Student: The target is a transcriptional regulator from Ferrovum, possibly a single domain: MKPILLAYLRTLSVSQKDELAHACNTSIGYIRKACSKGQLLSPERCVLIEQISQGVVTRKDLRPDDWHLIWPEKKQDWSMPLTQGSTN

The starting binder is an antibody Fv: VH: EVQLVESGGGLVQPGGSLRLSCAASGFTLSSYTMNWVRQAPGKGLEWVANIFVVTGSAYYVDSVRGRFTISRDNAKNSLYLQMNSLRAEDTAVYYCARGFIDEDGYPTRAFGYWGQGTLVTVSS VL: DIQMTQSPSTLSASVGDRVTITCRASQSIYYFLAWYQQKPRKAPKLLIYKTSLLLSGVPSRFSGSGSGTEFTLTISSLQPDDFATYYCQQGFAAPVTFGGGTKVEIK

Backbone model:
């Protein structure tokens, strides 16, 4: 779901938006346009956005219908509730 | 065992400088977003700065931008905070903190590991 | 910046009491809220992240709830080890910001 992405982007300064877009090899304009048109971001960009946002926007948020097919190693999110974290 | 040990605090006059160090053990410091968080005596917590793991970029709270510089030395597995043009309101215990990654591998903006802090006192 | 307001600032309670601490955000932070415990002259300890997810090793008497702008930390039966100051922290918008703290004291 892309509404959380747009909400997150509104929390960023201009320079922070430019850094996110640069790291994703794209522009903020492209990201916003993809959201408004319902277009999916590439799997690579989804992973980068998840890492840059430090989990505010996840790859599951960005690709709700096929994330489990692209990242089968993340099946834990699909089949188990996130009721407990671990210390690291 | 993950450990963070801060050092370099002390008494300094307004306008002075200090360099804080945070020695990390039990993990590779460059693999995590590292943070400085401070707490003025008898007060609450304030995030100060971080080095973001993905981009390597440094970010600062507005009140210290231009005066403080966060950096790291990967060979020494250490994080630093260079503090210049110090003011009385910078008086605080400074904590080094590592970003928390949950058991499912999701990054968070919470702080899972903290050092015990180093006191910086800025007074005449 | 997102302002985090905790209430009460101080709370007196006895062992065995149910304790509830509230945290209000100045704008929606969705579920990106963490709770910390801090004892005097010690570093904060992360208890809960993403509103309700307990870290491993945190006693099950601690629970978190809420969403959007209103959040609570509950201790179902207060124990002697639980007398401390508690802070909420939003992780939605940079910079991350903390509540002013709630000191839980023995009655």
């Amino acid at each position: 779901m892309k509404p959380i992405l747009l909400a997150y982007l509104r929390t960023l300064s201009v320079s922070q938006k430019d850094e996110l877009a640069h790291a994703c090899n794209t522009s903020i304009g492209y990201i916003r346009k993809a959201c408004s048109k319902g277009q999916l971001l590439s799997p690579e960009r989804c992973v980068l956005i998840e890492q840059i946002s430090q989990g505010v926007v996840t790859r599951k948020d960005l690709r709700p219908d096929d994330w489990h097919l692209i990242w089968p190693e993340k099946k834990q999110d699909w089949s188990m509730p996130l009721t407990q974290g671990s210390t690291n | 065992e993950v450990q963070l040990v801060e050092s370099g605090g002390g008494l300094v006059q307004p306008g002075g400088s200090l360099r804080l160090s945070c020695a990390a053990s039990g993990f590779t410091l460059s693999s995590y977003t590292m943070n400085w968080v401070r707490q003025a005596p008898g007060k609450g917590l304030e995030w100060v700065a971080n080095i973001f793991v993905v981009t390597g970029s440094a970010y600062y709270v507005d009140s210290v931008r231009g005066r403080f510089t966060i950096s790291r030395d990967n060979a020494k597995n250490s994080l630093y905070l260079q503090m210049n043009s110090l003011r009385a309101e910078d008086t605080a215990v400074y904590y080094c903190a590592r970003g928390f990654i949950d058991e499912d591998g999701y990054p968070t903006r919470a702080f899972g590991y903290w050092g015990q802090g180093t006191l910086v006192t800025v007074s005449s | 910046d997102i302002q985090m307001t905790q209430s009460p600032s101080t709370l007196s309670a006895s062992v065995g009491d149910r304790v509830t601490i509230t945290c209000r955000a100045s704008q929606s932070i969705y579920y990106f809220l963490a709770w910390y415990q801090q004892k005097p002259r010690k570093a904060p300890k992360l208890l809960i992240y993403k509103t309700s997810l307990l870290l491993s090793g945190v006693p099950s008497r601690f629970s978190g709830s809420g969403s959007g702008t209103e959040f609570t930390l509950t201790i179902s039966s207060l124990q002697p080890d639980d007398f401390a100051t508690y802070y909420c922290q939003q992780g939605f918008a940079a910079p991350v910001t903390f509540g002013g703290g709630t000191k839980v004291e023995i009655k």

Where do they meet?

Tutor: Mainly at the target's helix from Ile4 to Thr11 and its stretch from Glu50 to Thr58. Numbering runs sequentially along each chain; binder residues are labelled heavy or light, and all others are the target's. Every structure and binding change here is computed, not measured.

Student: The first trial is heavy Glu103→His, in CDR-H3, where the glutamate rests against Ser86. True or false: predicted binding strengthens.

Tutor: True, and this becomes the baseline. The pose shifts and the histidine finds no steady partner, so contacts don't explain the gain.

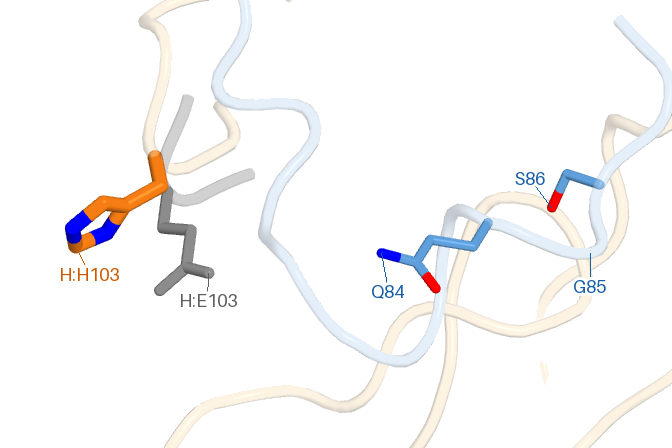
Heavy Glu103→His near Ser86, with the old side chain gray, the new one orange and target residues blue. Only one of the repeated predictions is pictured each time, with dashes for its possible hydrogen bonds; only those that persist from model to model count as bonds in the text.

Student: Heavy Tyr106 packs against Glu50 and Thr58. Assume heavy Tyr106→Trp were introduced. Is binding predicted to drop?

Tutor: Yes. The larger ring also reaches Arg59, Trp67 and Lys74, and hydrogen bonds form elsewhere, but heavy Phe52 loses Ile52. The altered pose may cost more than it gains.

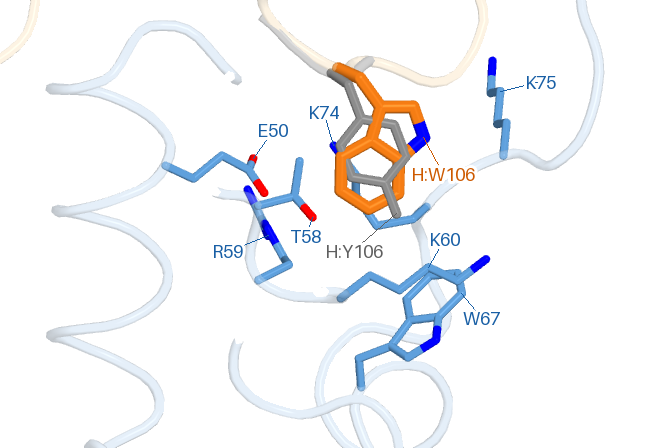
Heavy Tyr106→Trp near Glu50, Thr58 and Trp67, with the old binder laid onto the new pose.

Student: In CDR-L3, light Phe92 touches Ala7, Thr11 and Val56, and light Ala93 touches Thr11. How would binding shift with light Phe92→Arg and Ala93→Lys?

Tutor: It would likely weaken greatly, and no reliable pose emerges. Long, charged side chains probably suit this largely nonpolar patch poorly, though neither mutation is isolated.

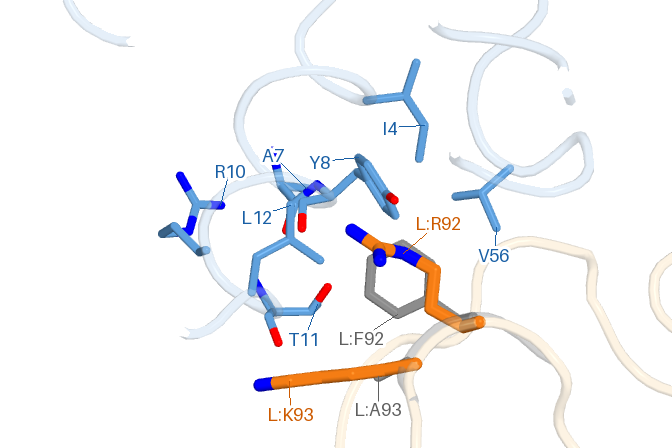
Light Phe92→Arg and Ala93→Lys, laid onto the earlier pose near Ala7, Thr11 and Val56.

Student: Heavy Tyr59 hydrogen-bonds to Glu19, and light Tyr30 lies against Ile4 and Ala7. True or false: heavy Tyr59→Ser with light Tyr30→Asp strengthens predicted binding.

Tutor: False; it gets far weaker, leaving the pose uncertain. Serine may fall short of Glu19, and aspartate may sit badly against nonpolar residues. Either could be responsible.

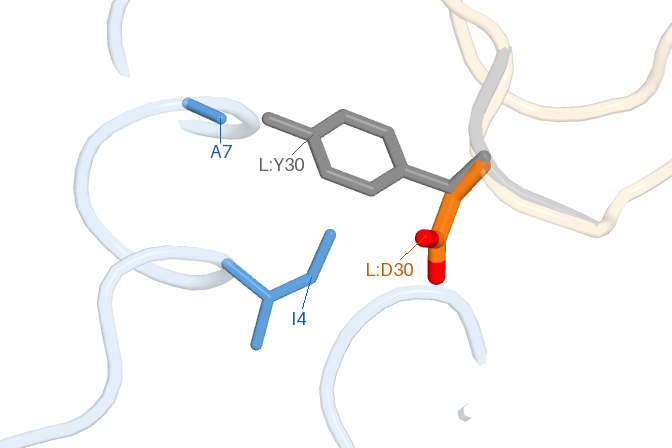
Light Tyr30→Asp, laid onto the earlier pose near Ile4 and Ala7.

Student: Heavy Phe52, in CDR-H2, contacts Ile52 and Gln54. Assume heavy Phe52→Leu were introduced. Is binding predicted to drop?

Tutor: No, it's predicted to rise sharply, giving a new baseline. Leucine keeps both partners, while heavy Thr55 gains Ile52 and heavy Arg109 hydrogen-bonds to the Ser53 backbone. A smaller hydrophobic group may let the loops settle better.

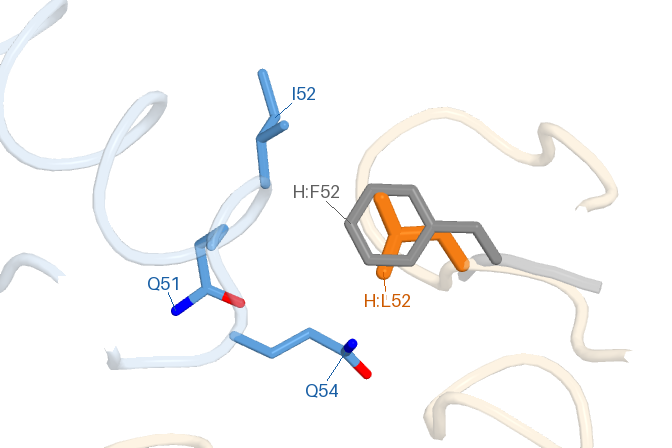
Heavy Phe52→Leu beside Ile52 and Gln54.

Student: Heavy Tyr106 now touches Glu50, Thr58, Arg59 and Lys74. How would binding shift with heavy Tyr106→Trp on this baseline?

Tutor: It would probably not shift. Tryptophan adds Trp67, but heavy Pro107 loses Gln51, perhaps an even trade.

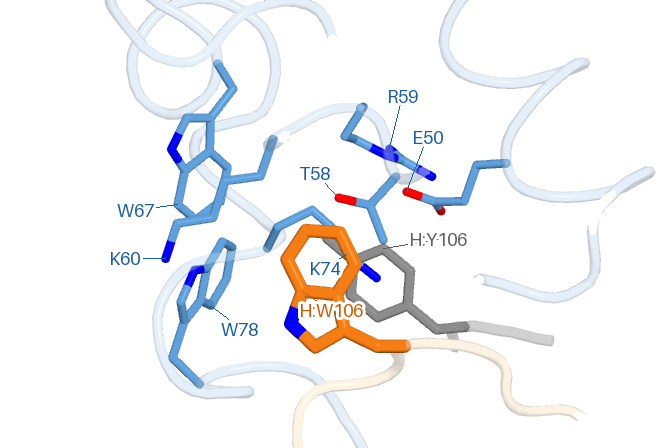
Heavy Tyr106→Trp among Glu50, Thr58, Trp67 and Lys74.

Student: True or false: light Phe92→Leu, replacing the ring against Ala7, Thr11 and Val56, strengthens predicted binding.

Tutor: False; it is essentially unchanged. Leucine keeps only Thr11 in a shifted pose, suggesting that hydrophobic character matters more than the ring.

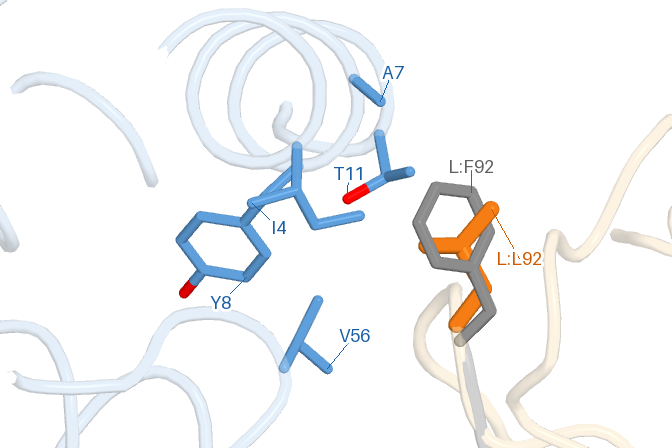
Light Phe92→Leu near Ala7, Thr11 and Val56.

Student: Heavy Asp104 touches Trp78 and makes a backbone hydrogen bond with Lys74; heavy Tyr106 contacts Glu50, Thr58, Arg59 and Lys74. Assume heavy Asp104→Glu and Tyr106→Arg were introduced. Is binding predicted to drop?

Tutor: Yes. The glutamate only grazes Lys74 and Met80, and the arginine only brushes Glu50 and Thr58. Losing the ring's packing or the hydrogen bond could explain it.

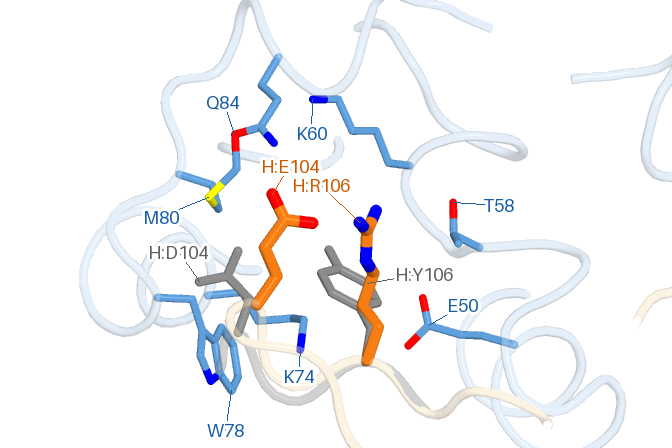
Heavy Asp104→Glu and Tyr106→Arg near Glu50, Thr58 and Lys74.

Student: How would binding shift if light Phe92, still against Ala7, Thr11 and Val56, became threonine?

Tutor: It would likely weaken greatly. Threonine hardly reaches Tyr8, Thr11 and Val56, and is probably too short and polar to cover the patch.

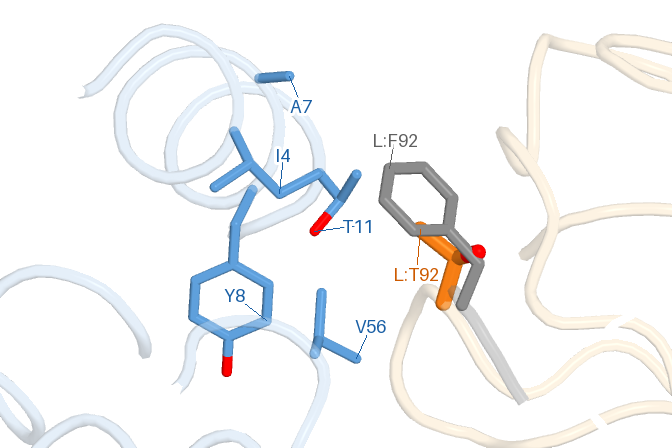
Light Phe92→Thr near Tyr8, Thr11 and Val56.

Student: True or false: light Phe92→Tyr, at that same patch, strengthens predicted binding.

Tutor: False; it gets weaker. Tyrosine keeps Thr11 and Val56 and hydrogen-bonds to the Ala7 backbone, but the pose moves. That bond may not repay the cost of burying a hydroxyl.

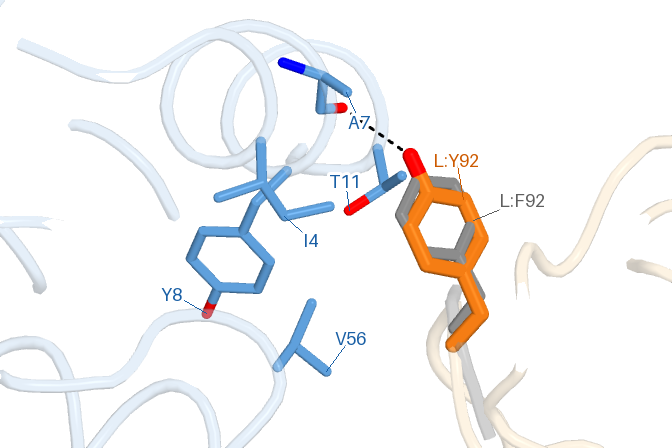
Light Phe92→Tyr near Ala7, Thr11 and Val56.

Student: Heavy Thr33, in CDR-H1, grazes Gln54, and heavy Asp104 contacts Lys74 and Trp78. Assume heavy Thr33→Asn and Asp104→Gly were introduced. Is binding predicted to drop?

Tutor: No, it's predicted to rise, and both join the baseline. Asparagine still grazes Gln54; glycine keeps the backbone bond to Lys74 but loses Trp78, and heavy Leu52 loses Ile52. Glycine's flexibility might ease the loop's fit, but neither mutation can be credited alone.

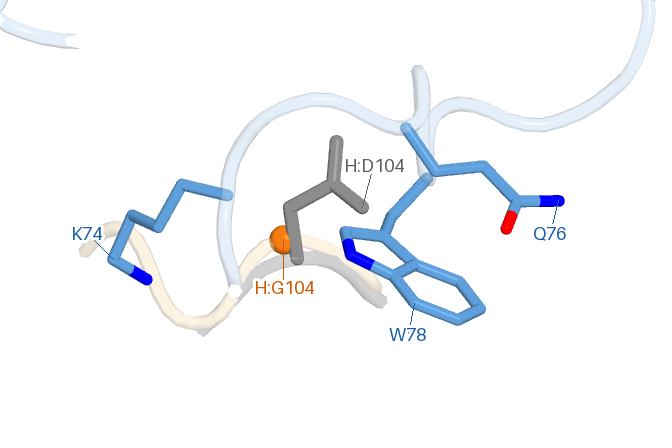
Heavy Asp104→Gly near Lys74 and Trp78.

Student: Heavy Tyr106 now touches Lys60 as well as Glu50, Thr58, Arg59 and Lys74. How would binding shift with heavy Tyr106→Trp here?

Tutor: It would probably stay level. Again tryptophan gains Trp67 while heavy Pro107 loses Gln51, so extra bulk seems to bring no net benefit.

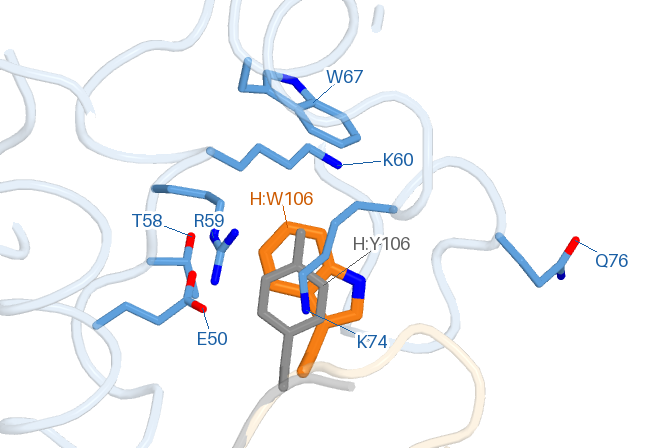
Heavy Tyr106→Trp among Glu50, Lys60, Trp67 and Lys74.

Student: Heavy His103 now rests on Trp78. True or false: the reversion, heavy His103→Glu, strengthens predicted binding.

Tutor: False; it is about the same, so histidine stays. Glutamate merely skims Trp78 and Thr87. Histidine's earlier advantage apparently depended on the surrounding design.

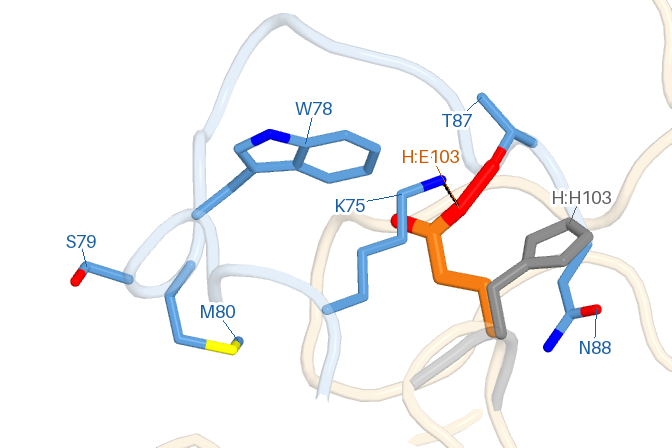
Heavy His103→Glu near Trp78 and Thr87.

Student: Heavy Val54 packs against Gln51 and Ile52, while light Leu54 has no steady partner. Assume heavy Val54→Glu and light Leu54→Glu were introduced. Is binding predicted to drop?

Tutor: Yes. Heavy Glu54 keeps Gln51 but loses Ile52, and light Glu54 grazes Leu82. Despite new contacts elsewhere, replacing a hydrophobic contact with a charge may be costly, though the pairing leaves the cause open.

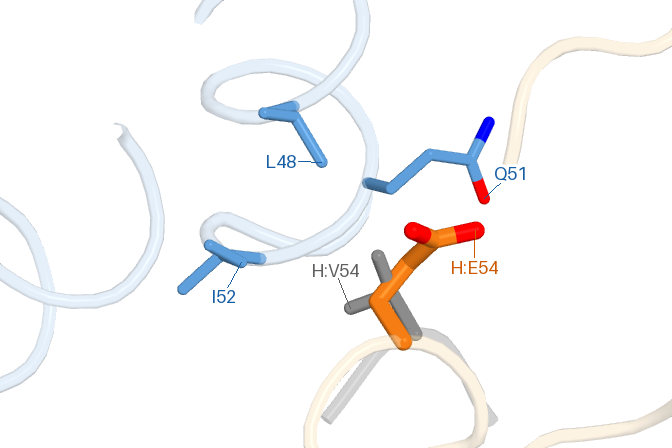
Heavy Val54→Glu near Gln51 and Ile52.

Student: Heavy Gly99 makes no lasting target contact. How would binding shift with heavy Gly99→Ser?

Tutor: It would probably not move. Serine brushes Gln54, and heavy Arg109 loses its bond to Ser53, which suggests that bond is dispensable here.

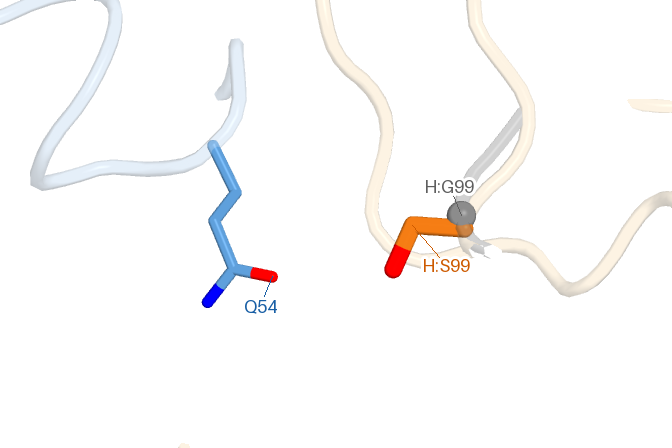
Heavy Gly99→Ser near Gln54.

Student: True or false: heavy Val54→Pro, replacing the valine against Gln51 and Ile52, strengthens predicted binding.

Tutor: False; it weakens. Proline keeps only Gln51. Heavy Thr55 also loses Ile52, heavy Pro107 loses Gln51, and heavy Arg109 loses its Ser53 bond. Proline's constrained backbone may reshape the loop and unseat its neighbours.

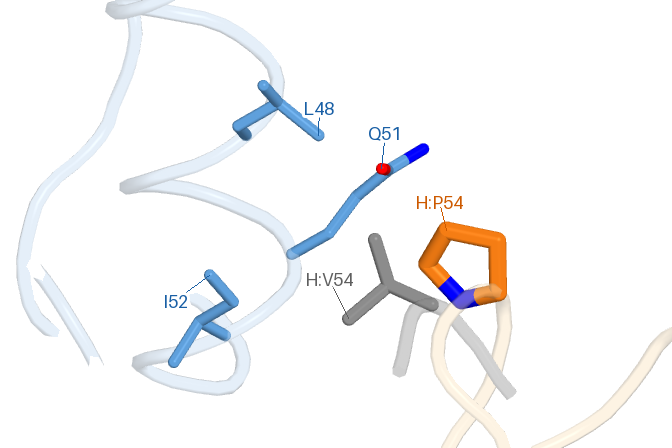
Heavy Val54→Pro near Gln51 and Ile52.

Student: Light Ser52, in CDR-L2, has no steady partner. Assume light Ser52→Thr were introduced. Is binding predicted to drop?

Tutor: No, it's predicted to stay level. Threonine also stays clear of the target, so its extra methyl probably goes unnoticed.

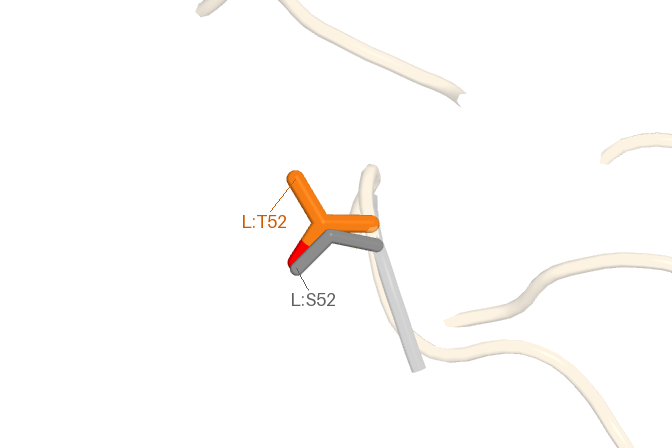
Light Ser52→Thr, with no target residue close enough to draw.

Student: Light Tyr30, in CDR-L1, lies against Ile4 and Ala7. How would binding shift with light Tyr30→Leu?

Tutor: It would probably hold steady. Leucine only grazes Ile4, so the ring's packing seems unnecessary.

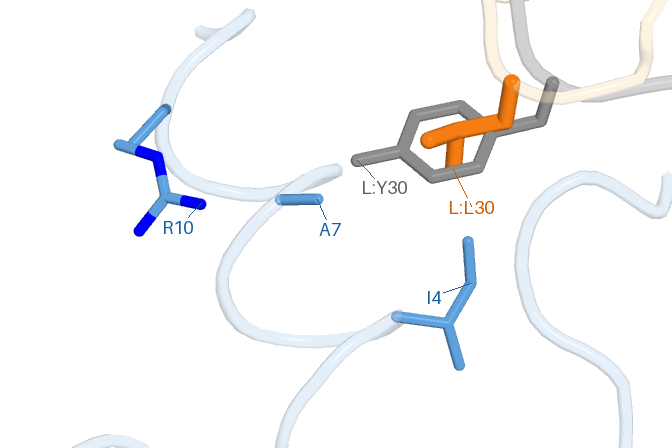
Light Tyr30→Leu near Ile4 and Ala7.

Student: Which design comes out best?

Tutor: The one carrying heavy Thr33→Asn, Phe52→Leu, Glu103→His and Asp104→Gly. It has a confidently modelled interface and far better predicted binding than the start: VH: EVQLVESGGGLVQPGGSLRLSCAASGFTLSSYNMNWVRQAPGKGLEWVANILVVTGSAYYVDSVRGRFTISRDNAKNSLYLQMNSLRAEDTAVYYCARGFIDHGGYPTRAFGYWGQGTLVTVSS VL: DIQMTQSPSTLSASVGDRVTITCRASQSIYYFLAWYQQKPRKAPKLLIYKTSLLLSGVPSRFSGSGSGTEFTLTISSLQPDDFATYYCQQGFAAPVTFGGGTKVEIK

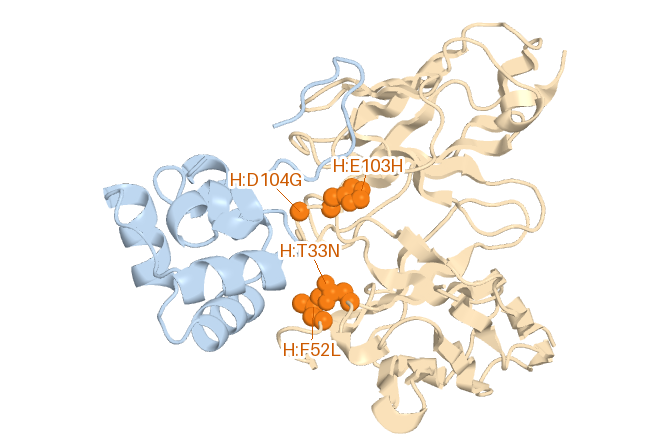
The final complex, target pale blue and binder pale orange, with side chains that differ from the start as orange spheres.

Student: What does this target want from a binder?

Tutor: The predictions favor compact hydrophobic side chains beside Gln51, Ile52 and Gln54: heavy Leu52 and heavy Val54. They favor phenylalanine or leucine at light 92, facing Ala7, Thr11 and Val56, and a ring at heavy 106 along Glu50 and Thr58, where tyrosine suffices. Heavy Asn33 and heavy Gly104 help as a pair. Heavy Tyr59 on Glu19, and heavy Pro107 and heavy Arg109 around Gln54, complete the main interface, though none is varied alone.

They disfavor hydroxyl-bearing residues at light 92 and proline at heavy 54. Newly introduced charges at heavy 54, heavy 106 and light 30, 92 and 93 also fare badly, but only in paired mutations. Extra contacts alone do not reliably improve predicted binding.